Sequence variants of an antibody Fv directed at a ferredoxin family protein

The most distinctive residue of the site was a histidine in a target loop, a polar aromatic side chain flanked by hydrophobic, acidic and asparagine residues. The target was a ferredoxin family protein, and ferredoxins are small iron-sulfur proteins that carry electrons. The binder was an antibody Fv, made up of a VH and a VL domain. Structures and effects alike were computed, each effect by comparing modelled interfaces, and nothing was measured.

Target sequence: MAKINKKFKLFIDEELCKGCNICVELCNLHVFDISPKINNKGYYIPVPERIEDCNGCQICELSCPELSLILEEIRL

Starting VH and VL sequences: VH: QVQLVQSGAEVKKPGSSVKVSCKASGGTFRIYSLSWVRQAPGQGLEWMGSIFPIIGYINYAQKFQGRVTITADESTSTAYMELSSLRSEDTAVYYCARGPRGKSSHWGQGTLVTVSS VL: DIQMTQSPSSVSASVGDRVTITCRASQGIRRALNWYQQKPGKAPKLLIYAASRLHSGVPSRFSGSGSGTDFTLTISSLQPEDFATYYCQQSYNGSTFGQGTKVEIK

Predicted complex (target, then binder):
Amino acid sequence: MAKINKKFKLFIDEELCKGCNICVELCNLHVFDISPKINNKGYYIPVPERIEDCNGCQICELSCPELSLILEEIRL
Amino acid sequence: QVQLVQSGAEVKKPGSSVKVSCKASGGTFRIYSLSWVRQAPGQGLEWMGSIFPIIGYINYAQKFQGRVTITADESTSTAYMELSSLRSEDTAVYYCARGPRGKSSHWGQGTLVTVSS
Amino acid sequence: DIQMTQSPSSVSASVGDRVTITCRASQGIRRALNWYQQKPGKAPKLLIYAASRLHSGVPSRFSGSGSGTDFTLTISSLQPEDFATYYCQQSYNGSTFGQGTKVEIK
């Protein structure tokens, strides 16, 4: 029996993000790190360094006050 | 420093309900998830459910679906767990737990609920 | 729900021994696995999160490994204070604890 693991990618709109880190704090899968890179508005933004560990729960996307995250399933 | 303080021990009769509170202090309540975990005497840990207050999402363990209600009051930084239709096997210590990044690094002191006739 | 099967149920070991505890998930959980230590009458303490990451303040003799379905907690040199019950917990979909492993020191 073949088990198909779903894969995801995450887009973060760097121009909307204000670096609140709510997504980082809520992610049970530890997908995010904080980048040393500053966006154009001077905020440190999260990066999905371990996106391969994502389970697709969408909590990060739904909790973002700036609506700057989009989670998409990658179909193979 | 995050602290979780739970309501006191309770003795209940079969068929009744219990509501346990968990007050969080020393941190931002709305941005962390909070879990309820119980432990019957001499038994292991059993997850009951979790709440994500910032988006109002609640995830219940299948075993407790329909008997457990988890709520939160952000204005008082307090979470609640109510278990209905109590029976003797519900005798346990009930814990609340939370922490950043889905880690249960902070635990309440536990609330003993005893169900006896 | 995802079932978590922990083994052994108990182990009796001497100070200085290497102790290995395993945890198996009924389906793939990536690295979403935590390990806890619990002593009688106390709330659990977090040891390891994300399968292999050591929680702040936990001695380095504790380590975790694995991904997918098979996970291991290792105590490289057992100390007297390590007498406790250990639980794994998946956090991939909801949560589930293993049954626990009691470590007894003689």

Residues were numbered sequentially along each chain, not by an antibody scheme. In the modelled starting complex, target His30 lay against VL Tyr49 and Ala50 and accepted a contact from the backbone of VH Arg101. VH Ile31, Phe52, Ile54 and Ile55 covered target Ile22, Ile59 and Leu62, while VL Arg30 and Arg31 sat at target Asp53. Each variant below was compared with the parent sequence, meaning the best design up to that point.

The first variant carried VH Pro100Arg, in CDR-H3. Pro100 made only slight contact with target Glu25. Now, when it came to Pro100Arg, predicted binding to the target stayed about where it was, and the parent sequence was kept. Arg100 lay against Glu25 and formed a salt bridge with it. Elsewhere, however, VH Tyr32 lost its packing on Glu25, and the Arg101 side chain lost its hydrogen bond to the backbone of target Phe32. These losses may have offset the new charge pair.

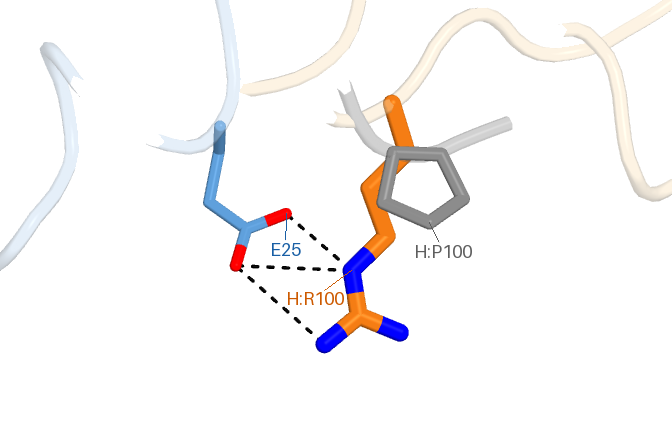
Close-up of VH Pro100Arg at target Glu25, with the old side chain in gray, the new one in orange and the target in blue. In every panel, a dashed line is a polar contact in that particular model; the text follows the consensus of the predictions, so the two can differ.

The next variant joined VH Arg101Gly/VL Arg53Lys. The Arg101 side chain packed against target Val24, hydrogen-bonded to the backbone of Phe32 and lay near the like charge of Arg50, while its backbone bonded to Glu25 and His30. VL Arg53, in CDR-L2, also sat near Arg50. The variant's predicted affinity was about level with that of the parent sequence, which was retained. Gly101 kept the backbone hydrogen bonds to Glu25 and His30, and Lys53 remained close to Arg50 with the same charge. Losing side-chain contacts at 101 may have been balanced by removing one positive charge from the neighborhood of Arg50.

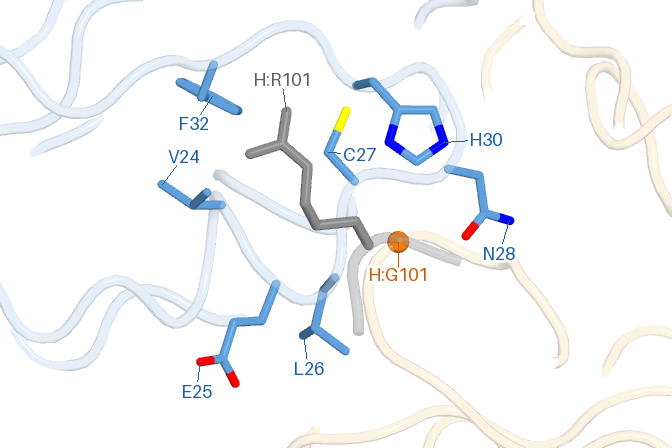
Close-up of VH Arg101Gly, with target residues including Val24, Glu25, His30 and Phe32.

VH Tyr57Phe/VL Arg30Met/VL Tyr92Val followed. Tyr57, in CDR-H2, made slight contact with target Ile59. The Arg30 side chain, in CDR-L1, hydrogen-bonded to the backbone of Lys6, Glu52 and Cys54 and packed against Asp53. Tyr92, in CDR-L3, covered Leu29 and Asn55 and made a backbone hydrogen bond to Asn55. The predicted grip of this variant on the target loosened greatly, and the parent sequence stood. The new side chains could not be placed reliably, so their contacts are unknown. Methionine cannot replace the hydrogen bonds of Arg30, which may have contributed, but the three changes were not separated.

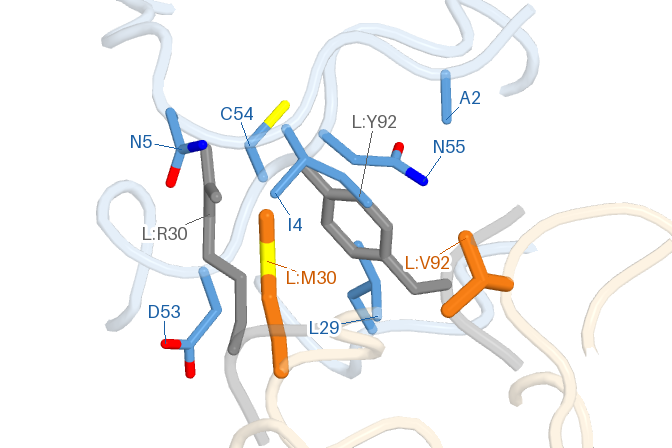
Close-up of VL Arg30Met and Tyr92Val, with target residues including Asn5, Leu29, Asp53 and Asn55.

The variant VL Ala32Asp/Ser91Thr changed two small residues. Ala32, in CDR-L1, lightly touched target Leu29, and Ser91, in CDR-L3, lightly touched Asn28 and Leu29. The pair was predicted to be strongly unfavorable for binding, so neither was carried forward. Neither new residue had a dependable modelled position. A charged aspartate beside hydrophobic Leu29 is a plausible cause, though the contribution of Thr91 remains open.

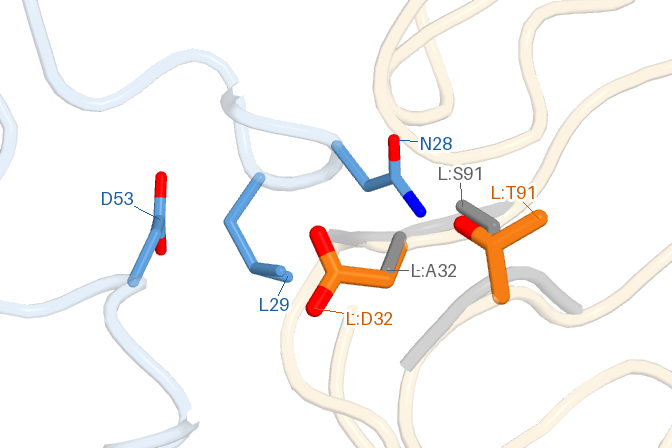
Close-up of VL Ala32Asp and Ser91Thr, laid onto the earlier design's pose, near target Asn28, Leu29 and Asp53.

VL Tyr49Lys/Tyr92Leu removed two aromatic rings. Tyr49, a framework residue, packed against target His30; Tyr92 covered Leu29 and Asn55, with its backbone hydrogen-bonded to Asn55. The pair was evaluated for its effect on binding to the target, and the predicted call was unfavorable, leaving the parent sequence unchanged. The model did not settle on positions for Lys49 or Leu92. Loss of aromatic surface at His30 and Leu29 may have weakened the interface, but the two effects could not be divided.

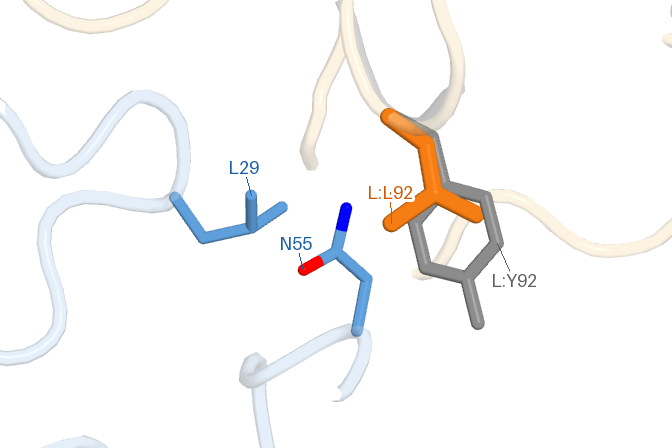
Close-up of VL Tyr92Leu, laid onto the earlier design's pose, near target Leu29 and Asn55.

VH Arg101Gly was then examined alone. As before, the arginine offered side-chain contacts to target Val24 and the Phe32 backbone, and backbone hydrogen bonds to Glu25 and His30. When it came to this single substitution, predicted binding again stayed about level, and the parent sequence was not replaced. Gly101 preserved both backbone bonds, Pro100 packed against Glu25, and the backbone of Gly102 gained a hydrogen bond to Asn28. In this context, the backbone at 101 probably mattered more than its side chain.

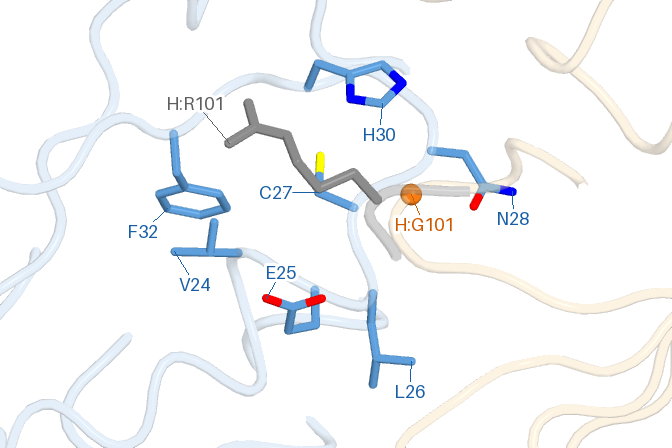
Close-up of VH Arg101Gly alone, with target residues including Val24, Glu25, Asn28 and His30.

The next variant was VH Ser104Gly/VL Arg30Ser. Ser104, in CDR-H3, had no steady target contact, whereas the Arg30 side chain reached the backbone of Lys6, Glu52 and Cys54 and packed against Asp53. The variant's predicted affinity sank below that of the parent sequence, which was kept. Ser30 retained only a hydrogen bond to Asp53. VH Phe52 gained packing on Leu26, but this evidently did not compensate. The shorter serine probably reached too little of the target, although an effect of Gly104 cannot be excluded.

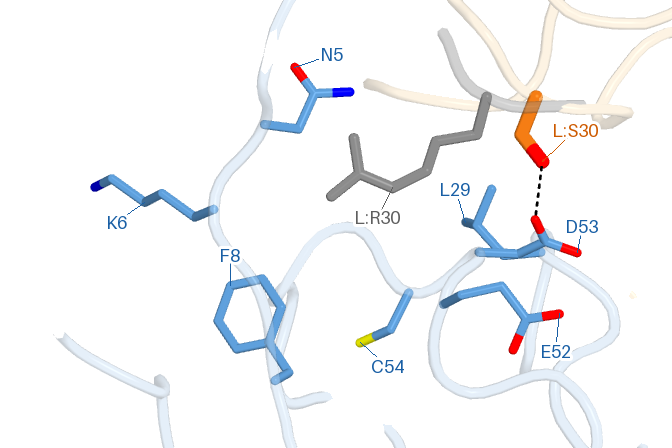
Close-up of VL Arg30Ser, with target residues including Asn5, Lys6, Glu52, Asp53 and Cys54.

VH Tyr57Asn/VH Arg101Ser/VL Ala32Thr combined three positions already described: Tyr57 at target Ile59, Arg101 at Val24, Glu25, His30 and Phe32, and Ala32 at Leu29. The predicted grip on the target loosened severely, and none of the three was adopted. No trustworthy placement emerged for the new residues. Since Arg101Gly alone had been about neutral, loss of the arginine side chain does not readily explain the result; the contacts do not show which change was responsible.

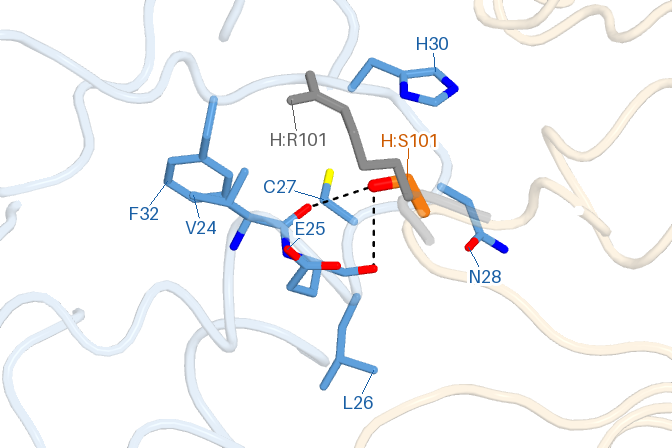
Close-up of VH Arg101Ser, with target residues including Val24, Glu25, His30 and Phe32.

VL Arg31Tyr was a single substitution in CDR-L1. Arg31 formed a salt bridge with target Asp53. The change was predicted to be unfavorable for binding, and Arg31 was retained. Tyr31 kept only a marginal contact with Asp53. VH Arg101 gained a salt bridge with Glu25 but lost its contacts with Val24 and the Phe32 backbone. The likeliest reason is that neutral tyrosine could not replace the charge pairing with Asp53.

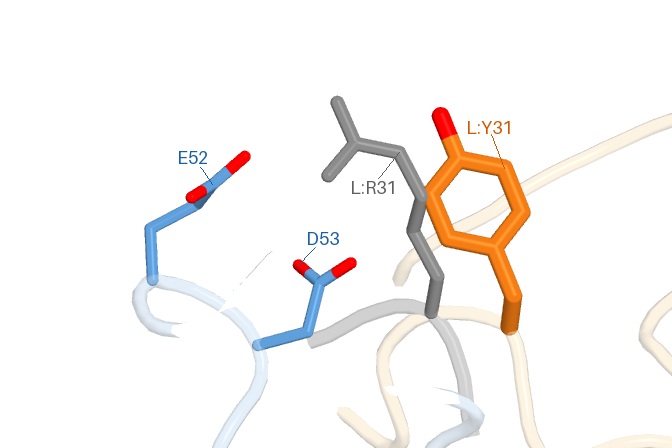
Close-up of VL Arg31Tyr at target Glu52 and Asp53.

VH Arg101Phe/VL Arg30His/VL Arg31Lys altered three arginines together. Arg101 contacted target Val24, Glu25, His30 and Phe32, Arg30 held the backbone around Asp53, and Arg31 paired with Asp53. The combination was evaluated for its effect on binding to the target, and the predicted call was unfavorable; the parent sequence remained. The replacements had no reliable modelled contacts. Lys31 preserved the positive charge, so any fault may lie in the other two changes or in the different shape of lysine, and the result does not decide between them.

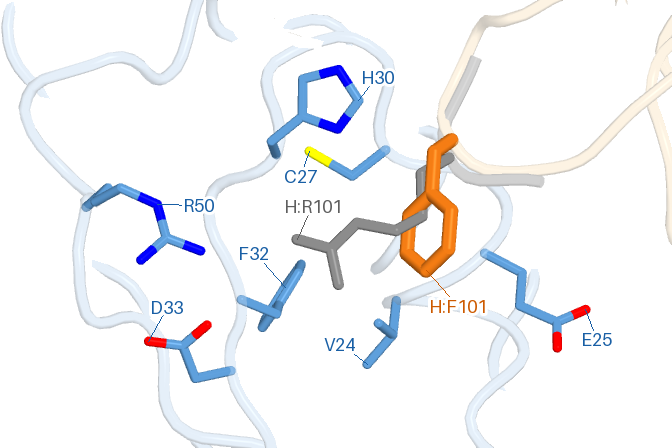
Close-up of VH Arg101Phe, with target residues including Val24, Glu25, His30, Phe32 and Arg50.

VL Arg30Asn returned to the position that held the backbone of Lys6, Glu52 and Cys54 and packed against target Asp53. When it came to this substitution, predicted binding got better, and Asn30 entered the parent sequence. Its side chain hydrogen-bonded to Asn5 and to the backbone of Asp53, and still packed against Asp53. Arg31 also packed against Asp53, and the backbones of VH Arg101 and Gly102 gained hydrogen bonds to Glu25. A compact polar amide probably suited this polar patch.

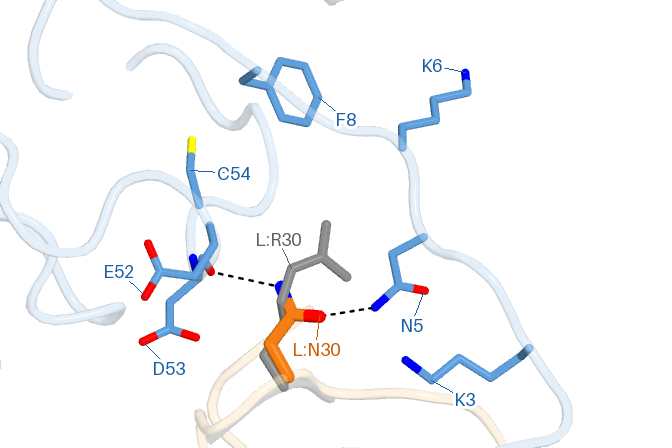
Close-up of VL Arg30Asn, with target residues including Asn5, Glu52, Asp53 and Cys54.

On that background came VH Tyr32Gln/Gly56Asp/Pro100Arg. Tyr32, in CDR-H1, packed against target Glu25; Gly56, in CDR-H2, had no steady contact; and Pro100 only grazed Glu25. The variant's predicted affinity rose above that of the parent sequence, and all three substitutions were carried forward. Gln32 made slight contact with Glu25 and Leu26, Asp56 still made none, and Arg100 packed against Glu25 and formed a salt bridge. The opposite charges offer a plausible benefit, but Pro100Arg alone had been about neutral in the starting design, so the gain belongs to the set.

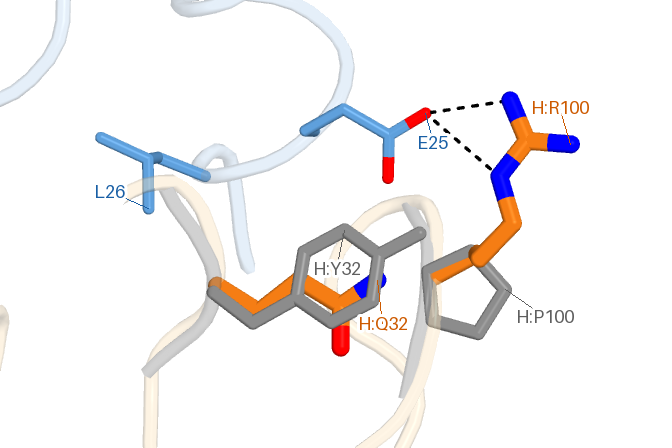
Close-up of VH Tyr32Gln and Pro100Arg at target Glu25 and Leu26.

VH Gln32Tyr/VL Gly28Asn restored the tyrosine and changed a CDR-L1 glycine. Gln32 lightly touched target Glu25 and Leu26, while the backbone of Gly28 hydrogen-bonded to Asn5. The predicted grip on the target loosened greatly, and the parent sequence kept Gln32 and Gly28. Tyr32 again packed against Glu25, but Asn28 only brushed Asn5 and its backbone bond was gone. VH Tyr57 also lost its packing on Ile59. The larger residue at 28 may have disturbed the contact with Asn5, though the two substitutions were not separated.

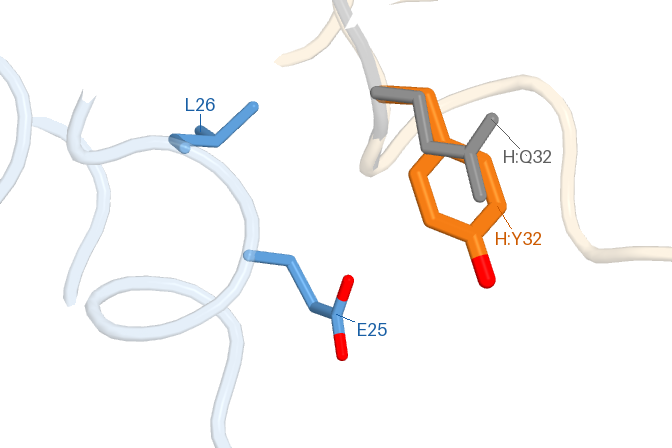
Close-up of VH Gln32Tyr at target Glu25 and Leu26.

VH Ser33Ile placed a larger hydrophobic residue in CDR-H1, where Ser33 had slight contact with target Leu26 and Asn28. Alone, it was predicted to be unfavorable for binding and was not adopted. Ile33 did pack against Leu26, but the backbone hydrogen bond from Gly102 to Glu25 was lost. That loss may have contributed, although Arg101 gained packing on Glu25 and the contacts do not fully explain the decline.

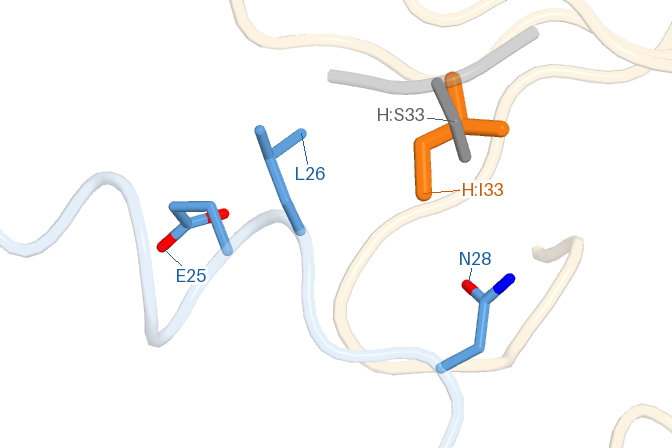
Close-up of VH Ser33Ile at target Glu25, Leu26 and Asn28.

VH Ser33Ile/VL Ser91Leu tested the same isoleucine with a change in CDR-L3, where Ser91 lightly touched target Asn28 and Leu29. The pair was evaluated for its effect on binding to the target, and the predicted call was favorable; both substitutions joined the parent sequence. Ile33 packed against Leu26 and Leu91 against Asn28. VL Arg53 packed against His30, and the Gly102 backbone now bonded to that of Cys27. Because Ile33 alone had been unfavorable, the added leucine probably helped through its larger contact surface, but only in this pairing.

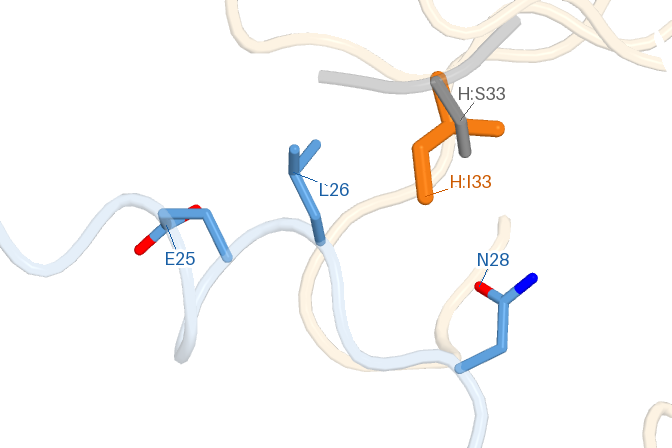
Close-up of VH Ser33Ile in the variant also carrying VL Ser91Leu, at target Glu25, Leu26 and Asn28.

This last variant was the overall best, and its predicted binding was far better than that of the starting design. It differed by VH Tyr32Gln, Ser33Ile, Gly56Asp and Pro100Arg and by VL Arg30Asn and Ser91Leu.

Final VH and VL sequences: VH: QVQLVQSGAEVKKPGSSVKVSCKASGGTFRIQILSWVRQAPGQGLEWMGSIFPIIDYINYAQKFQGRVTITADESTSTAYMELSSLRSEDTAVYYCARGRRGKSSHWGQGTLVTVSS VL: DIQMTQSPSSVSASVGDRVTITCRASQGINRALNWYQQKPGKAPKLLIYAASRLHSGVPSRFSGSGSGTDFTLTISSLQPEDFATYYCQQLYNGSTFGQGTKVEIK

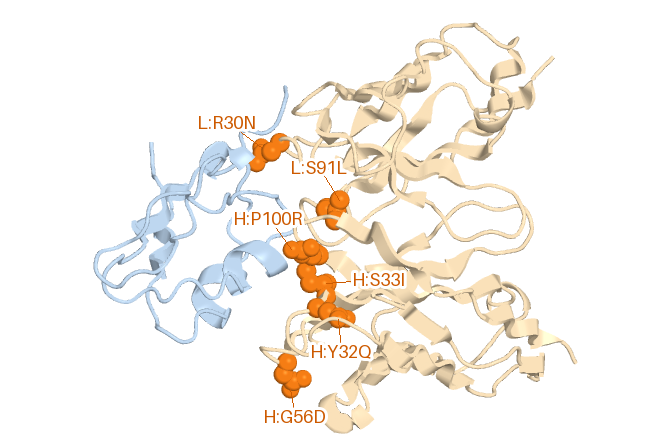
The whole final complex, with the target in pale blue, the binder in pale orange and the side chains that differ from the start as orange spheres.

Taken together, the predictions favored a binder with a hydrophobic VH face and a polar VL edge. VH Ile31, Ile33, Phe52, Ile54, Ile55 and Tyr57 covered target Ile22, Leu26 and Ile59, with Ile33 favored only alongside VL Leu91. At VH 100, arginine suited acidic Glu25, at least within the improved set. At VH 101, the backbone contacts appeared to count most, since glycine was tolerated in the starting design.

On VL, position 30 favored asparagine, which reached Asn5 and the Asp53 backbone; serine, methionine and histidine fared worse, though always in combinations. Position 31 favored arginine near Asp53 over tyrosine. The predictions also advised keeping Tyr49 at His30, Tyr92 at Asn55, Gly28 at Asn5 and a small Ala32 near Leu29, with the caution that these positions were only ever changed alongside others. Further positive charge near target Arg50 would be best avoided on general electrostatic grounds, although no variant isolated that effect.